The target is a CULT domain-containing protein from Labilithrix.

Target sequence: MDARTPERPSSSEAESDTRASEEPWVRCADCSAEIAPVAAAISVNGAHLHEFVNPSAITFVVRCFAQAPGAVGVGERSTTWTWFPGFAWEIELCRRCAAHVGWSFHGVSVFYGLIRDRLV

Starting minibinder sequence: MKKILVQVPVFYREDDDPNKVNATIFISLPDGRKYIEIRLPRILKEEAEEIIEFLRSLDVQKEKVKEKEGIYQYFFDILVN

This is the structural model for those sequences.
Amino acid sequence: MDARTPERPSSSEAESDTRASEEPWVRCADCSAEIAPVAAAISVNGAHLHEFVNPSAITFVVRCFAQAPGAVGVGERSTTWTWFPGFAWEIELCRRCAAHVGWSFHGVSVFYGLIRDRLV
Amino acid sequence: MKKILVQVPVFYREDDDPNKVNATIFISLPDGRKYIEIRLPRILKEEAEEIIEFLRSLDVQKEKVKEKEGIYQYFFDILVN
Repeated sequence: MDARTPERPSSSEAESDTRASEEPWVRCADCSAEIAPVAAAISVNGAHLHEFVNPSAITFVVRCFAQAPGAVGVGERSTTWTWFPGFAWEIELCRRCAAHVGWSFHGVSVFYGLIRDRLV
Repeated sequence: MKKILVQVPVFYREDDDPNKVNATIFISLPDGRKYIEIRLPRILKEEAEEIIEFLRSLDVQKEKVKEKEGIYQYFFDILVN
């Protein structure tokens, strides 16, 4: 008697996971440029993922990274409305296509908060 | 009268097309409550220059230009009636 397991294909999920785990870079959703190494992912304040709301009431889901060599900081650093107390933020753009991919945070250390929906 | 802040990073270095640049226009109120992003990927260098000159033709109270790693960053404080 064949014990009926769910028909959901585990192999397609494994195939997806294998392809994702082989990608060494988090990339710009708009142009596929390399933004940050997957290995540079970190936790800040106990979490890798953070959900924040800016003064315009826009919600961002942000992933934290120690490095983001594919991004470039623009503008001036500011503590106004900072999501990480003790850190000044600076806008970070994709170096290739100028898409807004997140912010860098400058304080006792430097880290990057990259917008999940702007990455692939 | 209202003041708006406009920031325009322009990437004059293009790996795959030397006649094209990427530009983004960020427009905000000074308190950050309103925020608009206009993306202009792969436009002609002349088109980016025309946009900057158009912004300069407005009631600009302050302009700053910074260069960082081959990227020109234009900042404007503009009065809007």

All structures and effects described here come from computation, and none has been measured in an experiment.

## Step 1: R39S

Binder R39, on the third strand, forms a salt bridge with target D30 and rests against target A99. With R39S, the design ranks about level with the starting sequence, which remains the incumbent. Serine is too short to keep any lasting contact, so the arginine and its salt bridge seem to contribute little on balance.

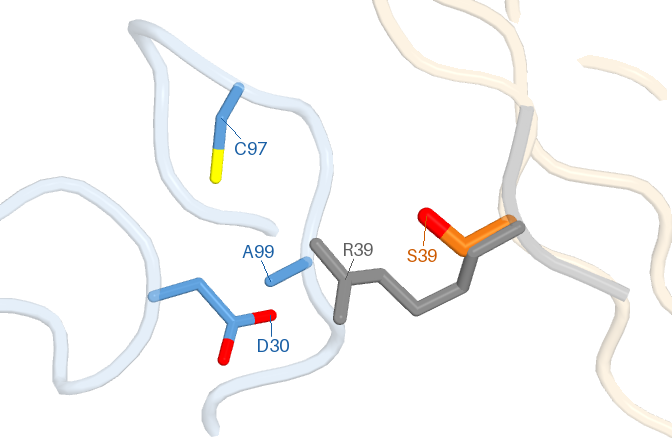
R39S near target D30, C97 and A99, with the old side chain in gray, the new one in orange and target residues in blue. Only one of the repeated predictions is pictured each time, with dashes for its possible hydrogen bonds; the text goes by what most predictions agree on, which may be fewer bonds.

## Step 2: R39F

R39F exchanges the same arginine, with its contacts to target D30 and A99, for an aromatic residue. The design is predicted to bind much more tightly and becomes the incumbent. The ring lies against target D30, C97, A98 and A99. Covering these small loop residues with a broad nonpolar face probably outweighs both the lost salt bridge here and another that disappears between binder K68 and target E90.

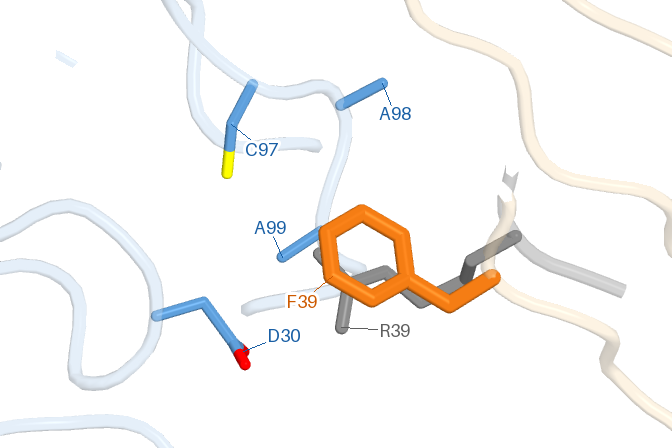
R39F beside target D30, C97, A98 and A99.

## Step 3: F39L

F39L puts leucine in place of the ring that spans target D30, C97, A98 and A99. The calculation strongly disfavors it, and F39 stays. Leucine reaches the two alanines but loses D30 and C97. Hydrophobicity alone appears insufficient without the ring's reach and flat shape.

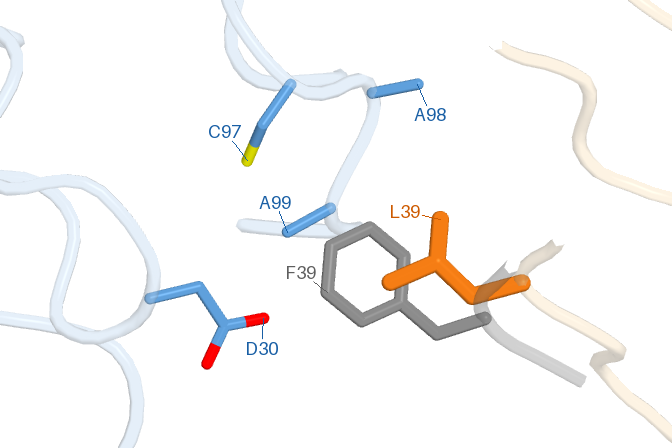
F39L with target D30, C97, A98 and A99.

## Step 4: K64R

On the fourth strand, binder K64 pairs with target E76. K64R is predicted to weaken binding and is not kept. Arginine forms the same salt bridge, so the contacts do not explain the decline.

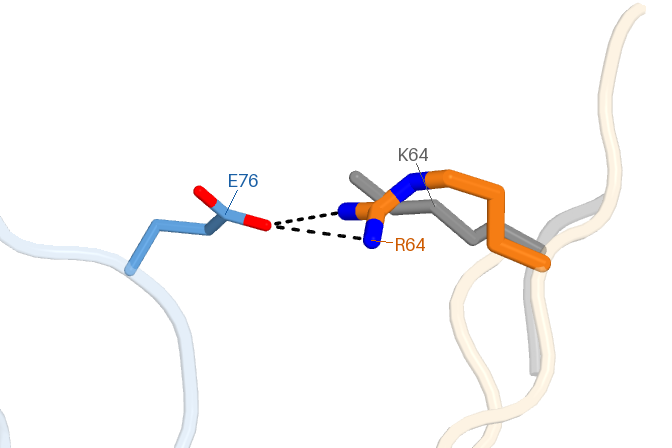
K64R next to target E76.

## Step 5: R33S

Binder R33 sits in a loop and only grazes target P55 and S56 in the incumbent. R33S leaves the ranking essentially unchanged, and the incumbent stands. Serine brushes the same residues and target W81, suggesting that neither side chain does much work here.

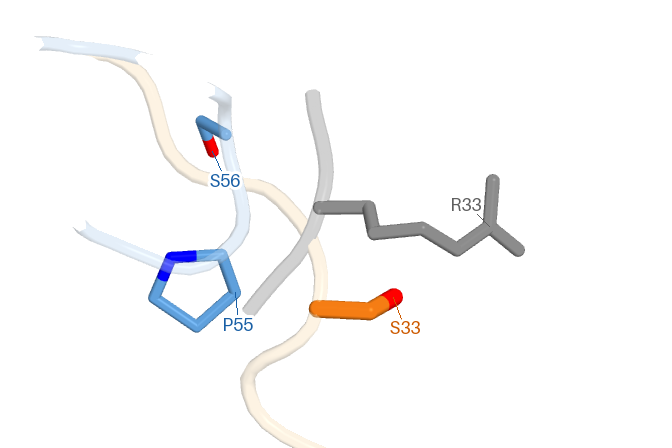
R33S near target P55 and S56.

## Step 6: F26I

Binder F26, on the second strand, lies against target I91, L93 and H100. F26I underperforms by a wide margin in silico and is dropped. Isoleucine retains only I91, and the salt bridge from binder E37 to target R118 also disappears. The smaller, branched side chain probably cannot span the surface that the ring covers.

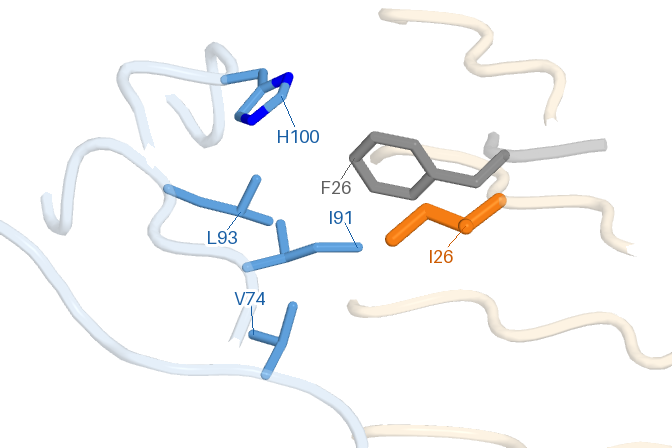
F26I among target V74, I91, L93 and H100.

## Step 7: I71L

I71L swaps isomers on the fifth strand, where the binder's isoleucine meets target V72. The calculation has no clear preference, so I71 stays. Leucine makes only glancing contact with target V72, V74, L93 and A98. Elsewhere, binder P9 and F11 lose some contacts, while F11 gains target V74, binder R13 reaches target R95, and binder D16 pairs with target R96. These shifts may roughly cancel.

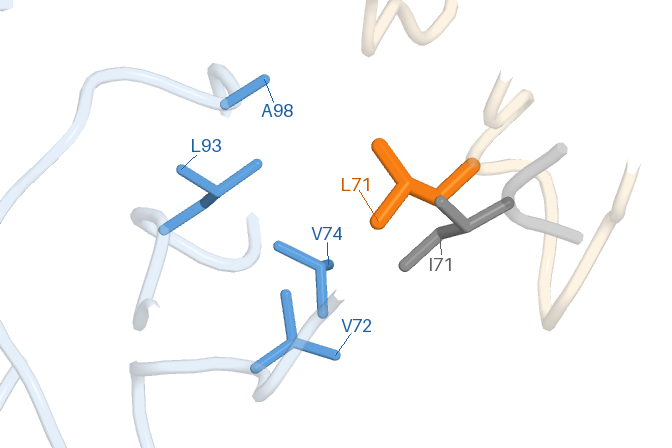
I71L with target V72, V74, L93 and A98.

## Step 8: N22V

From the second strand, binder N22 hydrogen-bonds to the backbone of target R96 and touches target C97. N22V ranks far lower than the incumbent and is set aside. Valine contacts target C97 and A98, but its side chain cannot form a hydrogen bond. The exposed backbone of this target loop may need a polar neighbor, although contacts also shift elsewhere and obscure the cause.

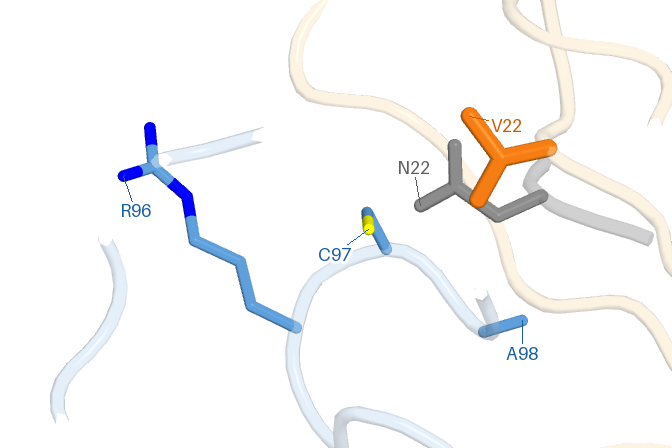
N22V beside target R96, C97 and A98.

## Step 9: F39Q

F39Q places a polar amide where the binder's ring covers target D30, C97, A98 and A99. Much weaker binding is predicted, and the incumbent keeps F39. Glutamine touches only A99. Together with arginine, serine and leucine, it suggests that this site rewards broad aromatic coverage more than charge, polarity or aliphatic bulk.

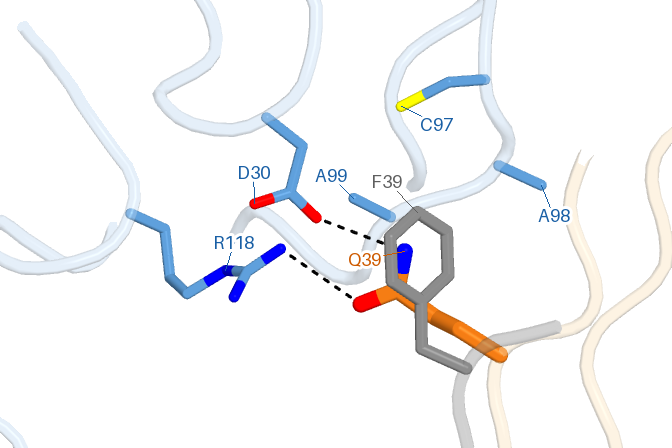
F39Q with target D30, C97, A98, A99 and R118.

## Step 10: F11M

Binder F11, on the first strand, nestles among target V72, L93, R95 and A98. F11M is heavily disfavored by the calculation and is not carried forward. Methionine lies along target R95, R96, C97 and A98, leaving V72 and L93. Binder F39 also loses target C97 and A98, and binder N22 moves its hydrogen bond from target R96 to C97. A rigid ring at position 11 may both cover the hydrophobic strand surface and help seat its neighbors.

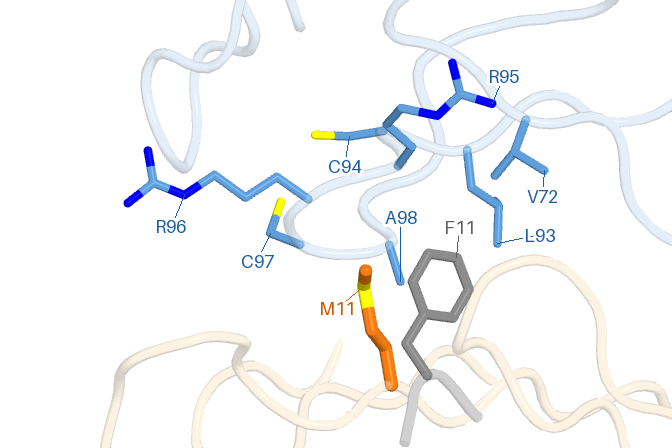
F11M near target V72, L93, R95, R96, C97 and A98.

## Step 11: P41N

Binder P41, on the third strand, has only a faint contact with target C97. With P41N, the design is predicted to bind far more weakly, so proline stays. Asparagine finds no lasting partner, binder F11 loses target V72, and binder N22 again switches from target R96 to C97. Since proline touches so little, its value may lie in constraining the binder's backbone.

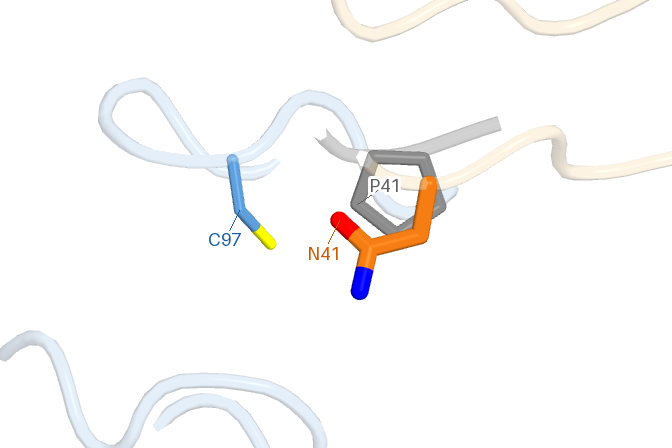
P41N close to target C97.

## Step 12: K34Q

Binder K34, in a loop, uses its backbone to hydrogen-bond with target S56. K34Q performs about as well as the incumbent in silico and is not adopted. Glutamine keeps the bond, as expected for an interaction that needs no particular side chain. The positive charge appears dispensable.

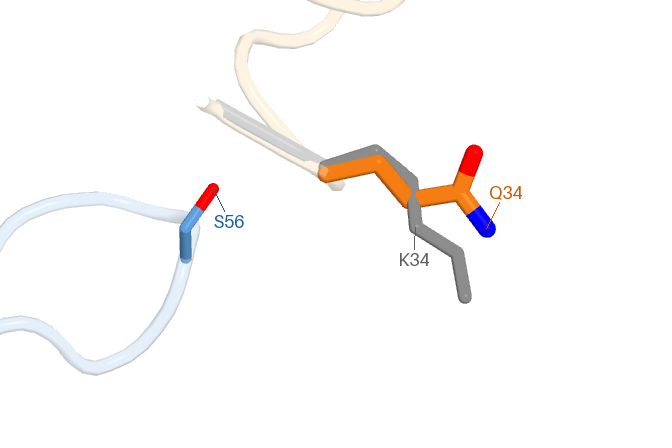
K34Q beside target S56.

## Step 13: Y35P

The next binder residue, Y35, also makes a backbone hydrogen bond to target S56, and it leans against target I58. Y35P ranks far below the incumbent and is discarded. The calculation cannot place this binder reliably, so its contacts are unknown. Proline removes the aromatic ring, lacks a backbone amide hydrogen and restricts the loop's shape, any of which could be responsible.

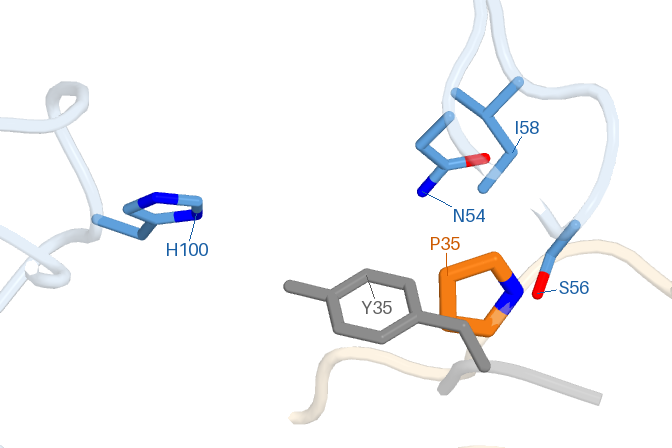
Y35P with target N54, S56, I58 and H100.

## Step 14: P41L

P41L puts a larger hydrophobic residue in place of the binder proline that skims target C97. It is predicted to weaken binding greatly, and the incumbent is retained. Leucine makes fuller contact with C97, but binder F26 loses target H100 and binder F39 loses target D30. Both a polar and a nonpolar replacement fare poorly here, supporting the idea that proline helps position the surrounding interface.

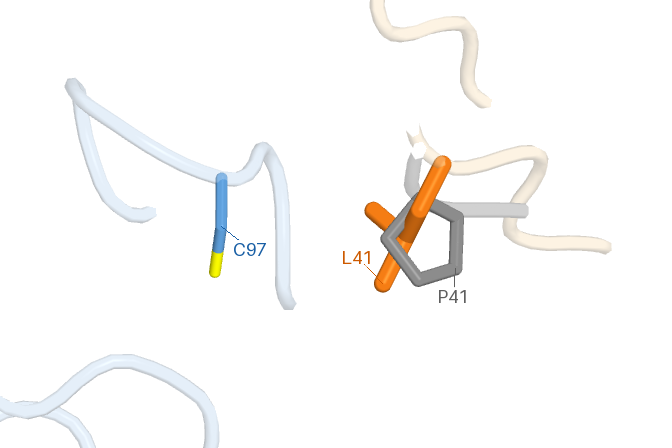
P41L next to target C97.

## Step 15: K3L

Binder K3 lies in a loop near the amino terminus and has no persistent contact with the target. K3L outperforms the incumbent in silico and takes its place, joining R39F. Leucine makes no persistent contact either. Elsewhere, binder D16 gains a salt bridge to target R96 and binder K68 a hydrogen bond to the backbone of target G73. Binder F11 trades target V72 and R95 for V74, and binder P9 loses target L93. Similar shifts accompany I71L without benefit, so the gain is presumably indirect and the contacts leave it unexplained.

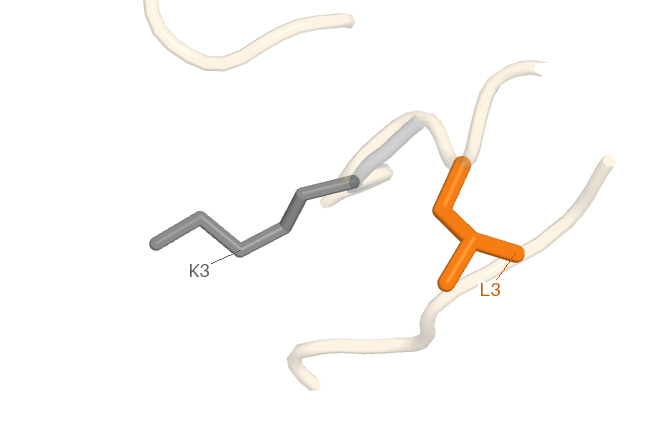
K3L with the old binder laid onto the new pose and no target residue close enough to draw.

## Step 16: S57K

Binder S57 belongs to the helix and does not engage the target in any lasting way. S57K makes no appreciable difference to predicted binding, so the incumbent is unchanged. Lysine also finds no partner, which probably explains why the added charge matters little.

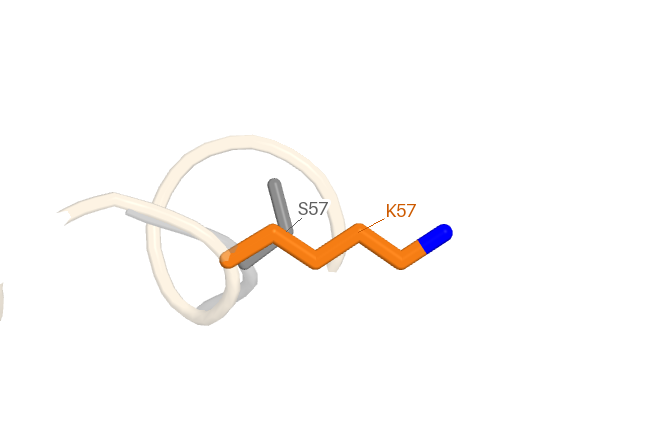
S57K, with no target residue near enough to be shown.

## Step 17: F26Q

In the incumbent, binder F26 rests against target I91 and H100. The calculation disfavors F26Q, and phenylalanine stays. Glutamine only brushes those residues, and a new salt bridge between binder K66 and target E76 evidently does not compensate. As with isoleucine, the likely cost is the loss of the ring's broad contact.

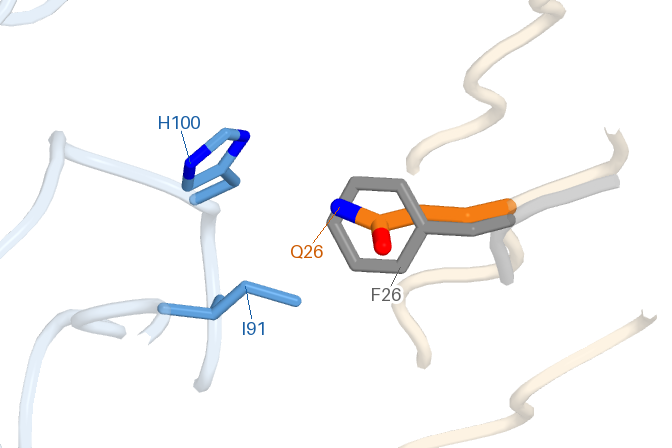
F26Q beside target I91 and H100.

## What the target wants from a binder

The best design overall carries K3L+R39F. It ranks far higher than the starting design, and its interface is predicted with confidence.

Final sequence: MKLILVQVPVFYREDDDPNKVNATIFISLPDGRKYIEIFLPRILKEEAEEIIEFLRSLDVQKEKVKEKEGIYQYFFDILVN

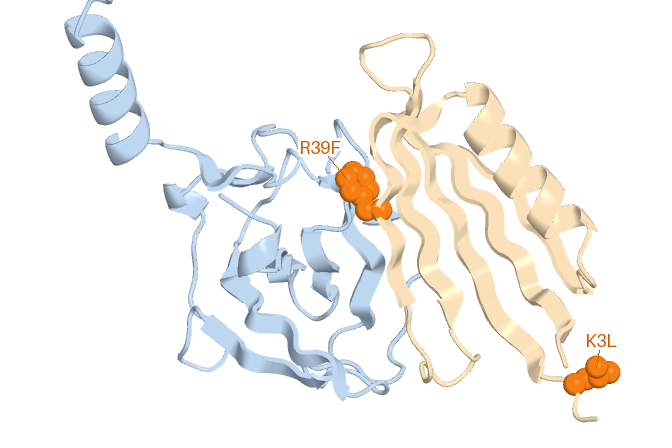
The whole final complex, with the target in pale blue, the binder in pale orange and the side chains that differ from the start as orange spheres.

The predictions favor aromatic rings at the center of the interface. In the final model, binder F11 covers target V74 and L93, binder F26 meets target I91 and H100, and binder F39 lies against target D30 and A99. Every aliphatic or polar alternative tried at these positions ranks below phenylalanine. Binder position 71 adds hydrophobic contact with target V72, V74 and L93, and accepts isoleucine or leucine.

Near target C97, the calculation prefers asparagine to valine at binder position 22, although N22's hydrogen bond is absent from the final model. It also favors keeping proline at position 41 and avoiding it at position 35, where tyrosine meets target S56 and I58.

Polar contacts surround this center. Binder K64 pairs with target E76 and is preferred to arginine. Salt bridges also join binder D16, E37, K68 and E69 to target R96, R118, E90 and R95, respectively, but no replacement tests them directly. Binder positions 33, 34 and 57 tolerate the changes tried, and leucine is favored over lysine at position 3 for reasons that remain unclear.

Above all, the predictions favor covering the target's nonpolar strand surface and adjoining loop with broad rings, and they disfavor giving up that coverage for a smaller side chain or a salt bridge.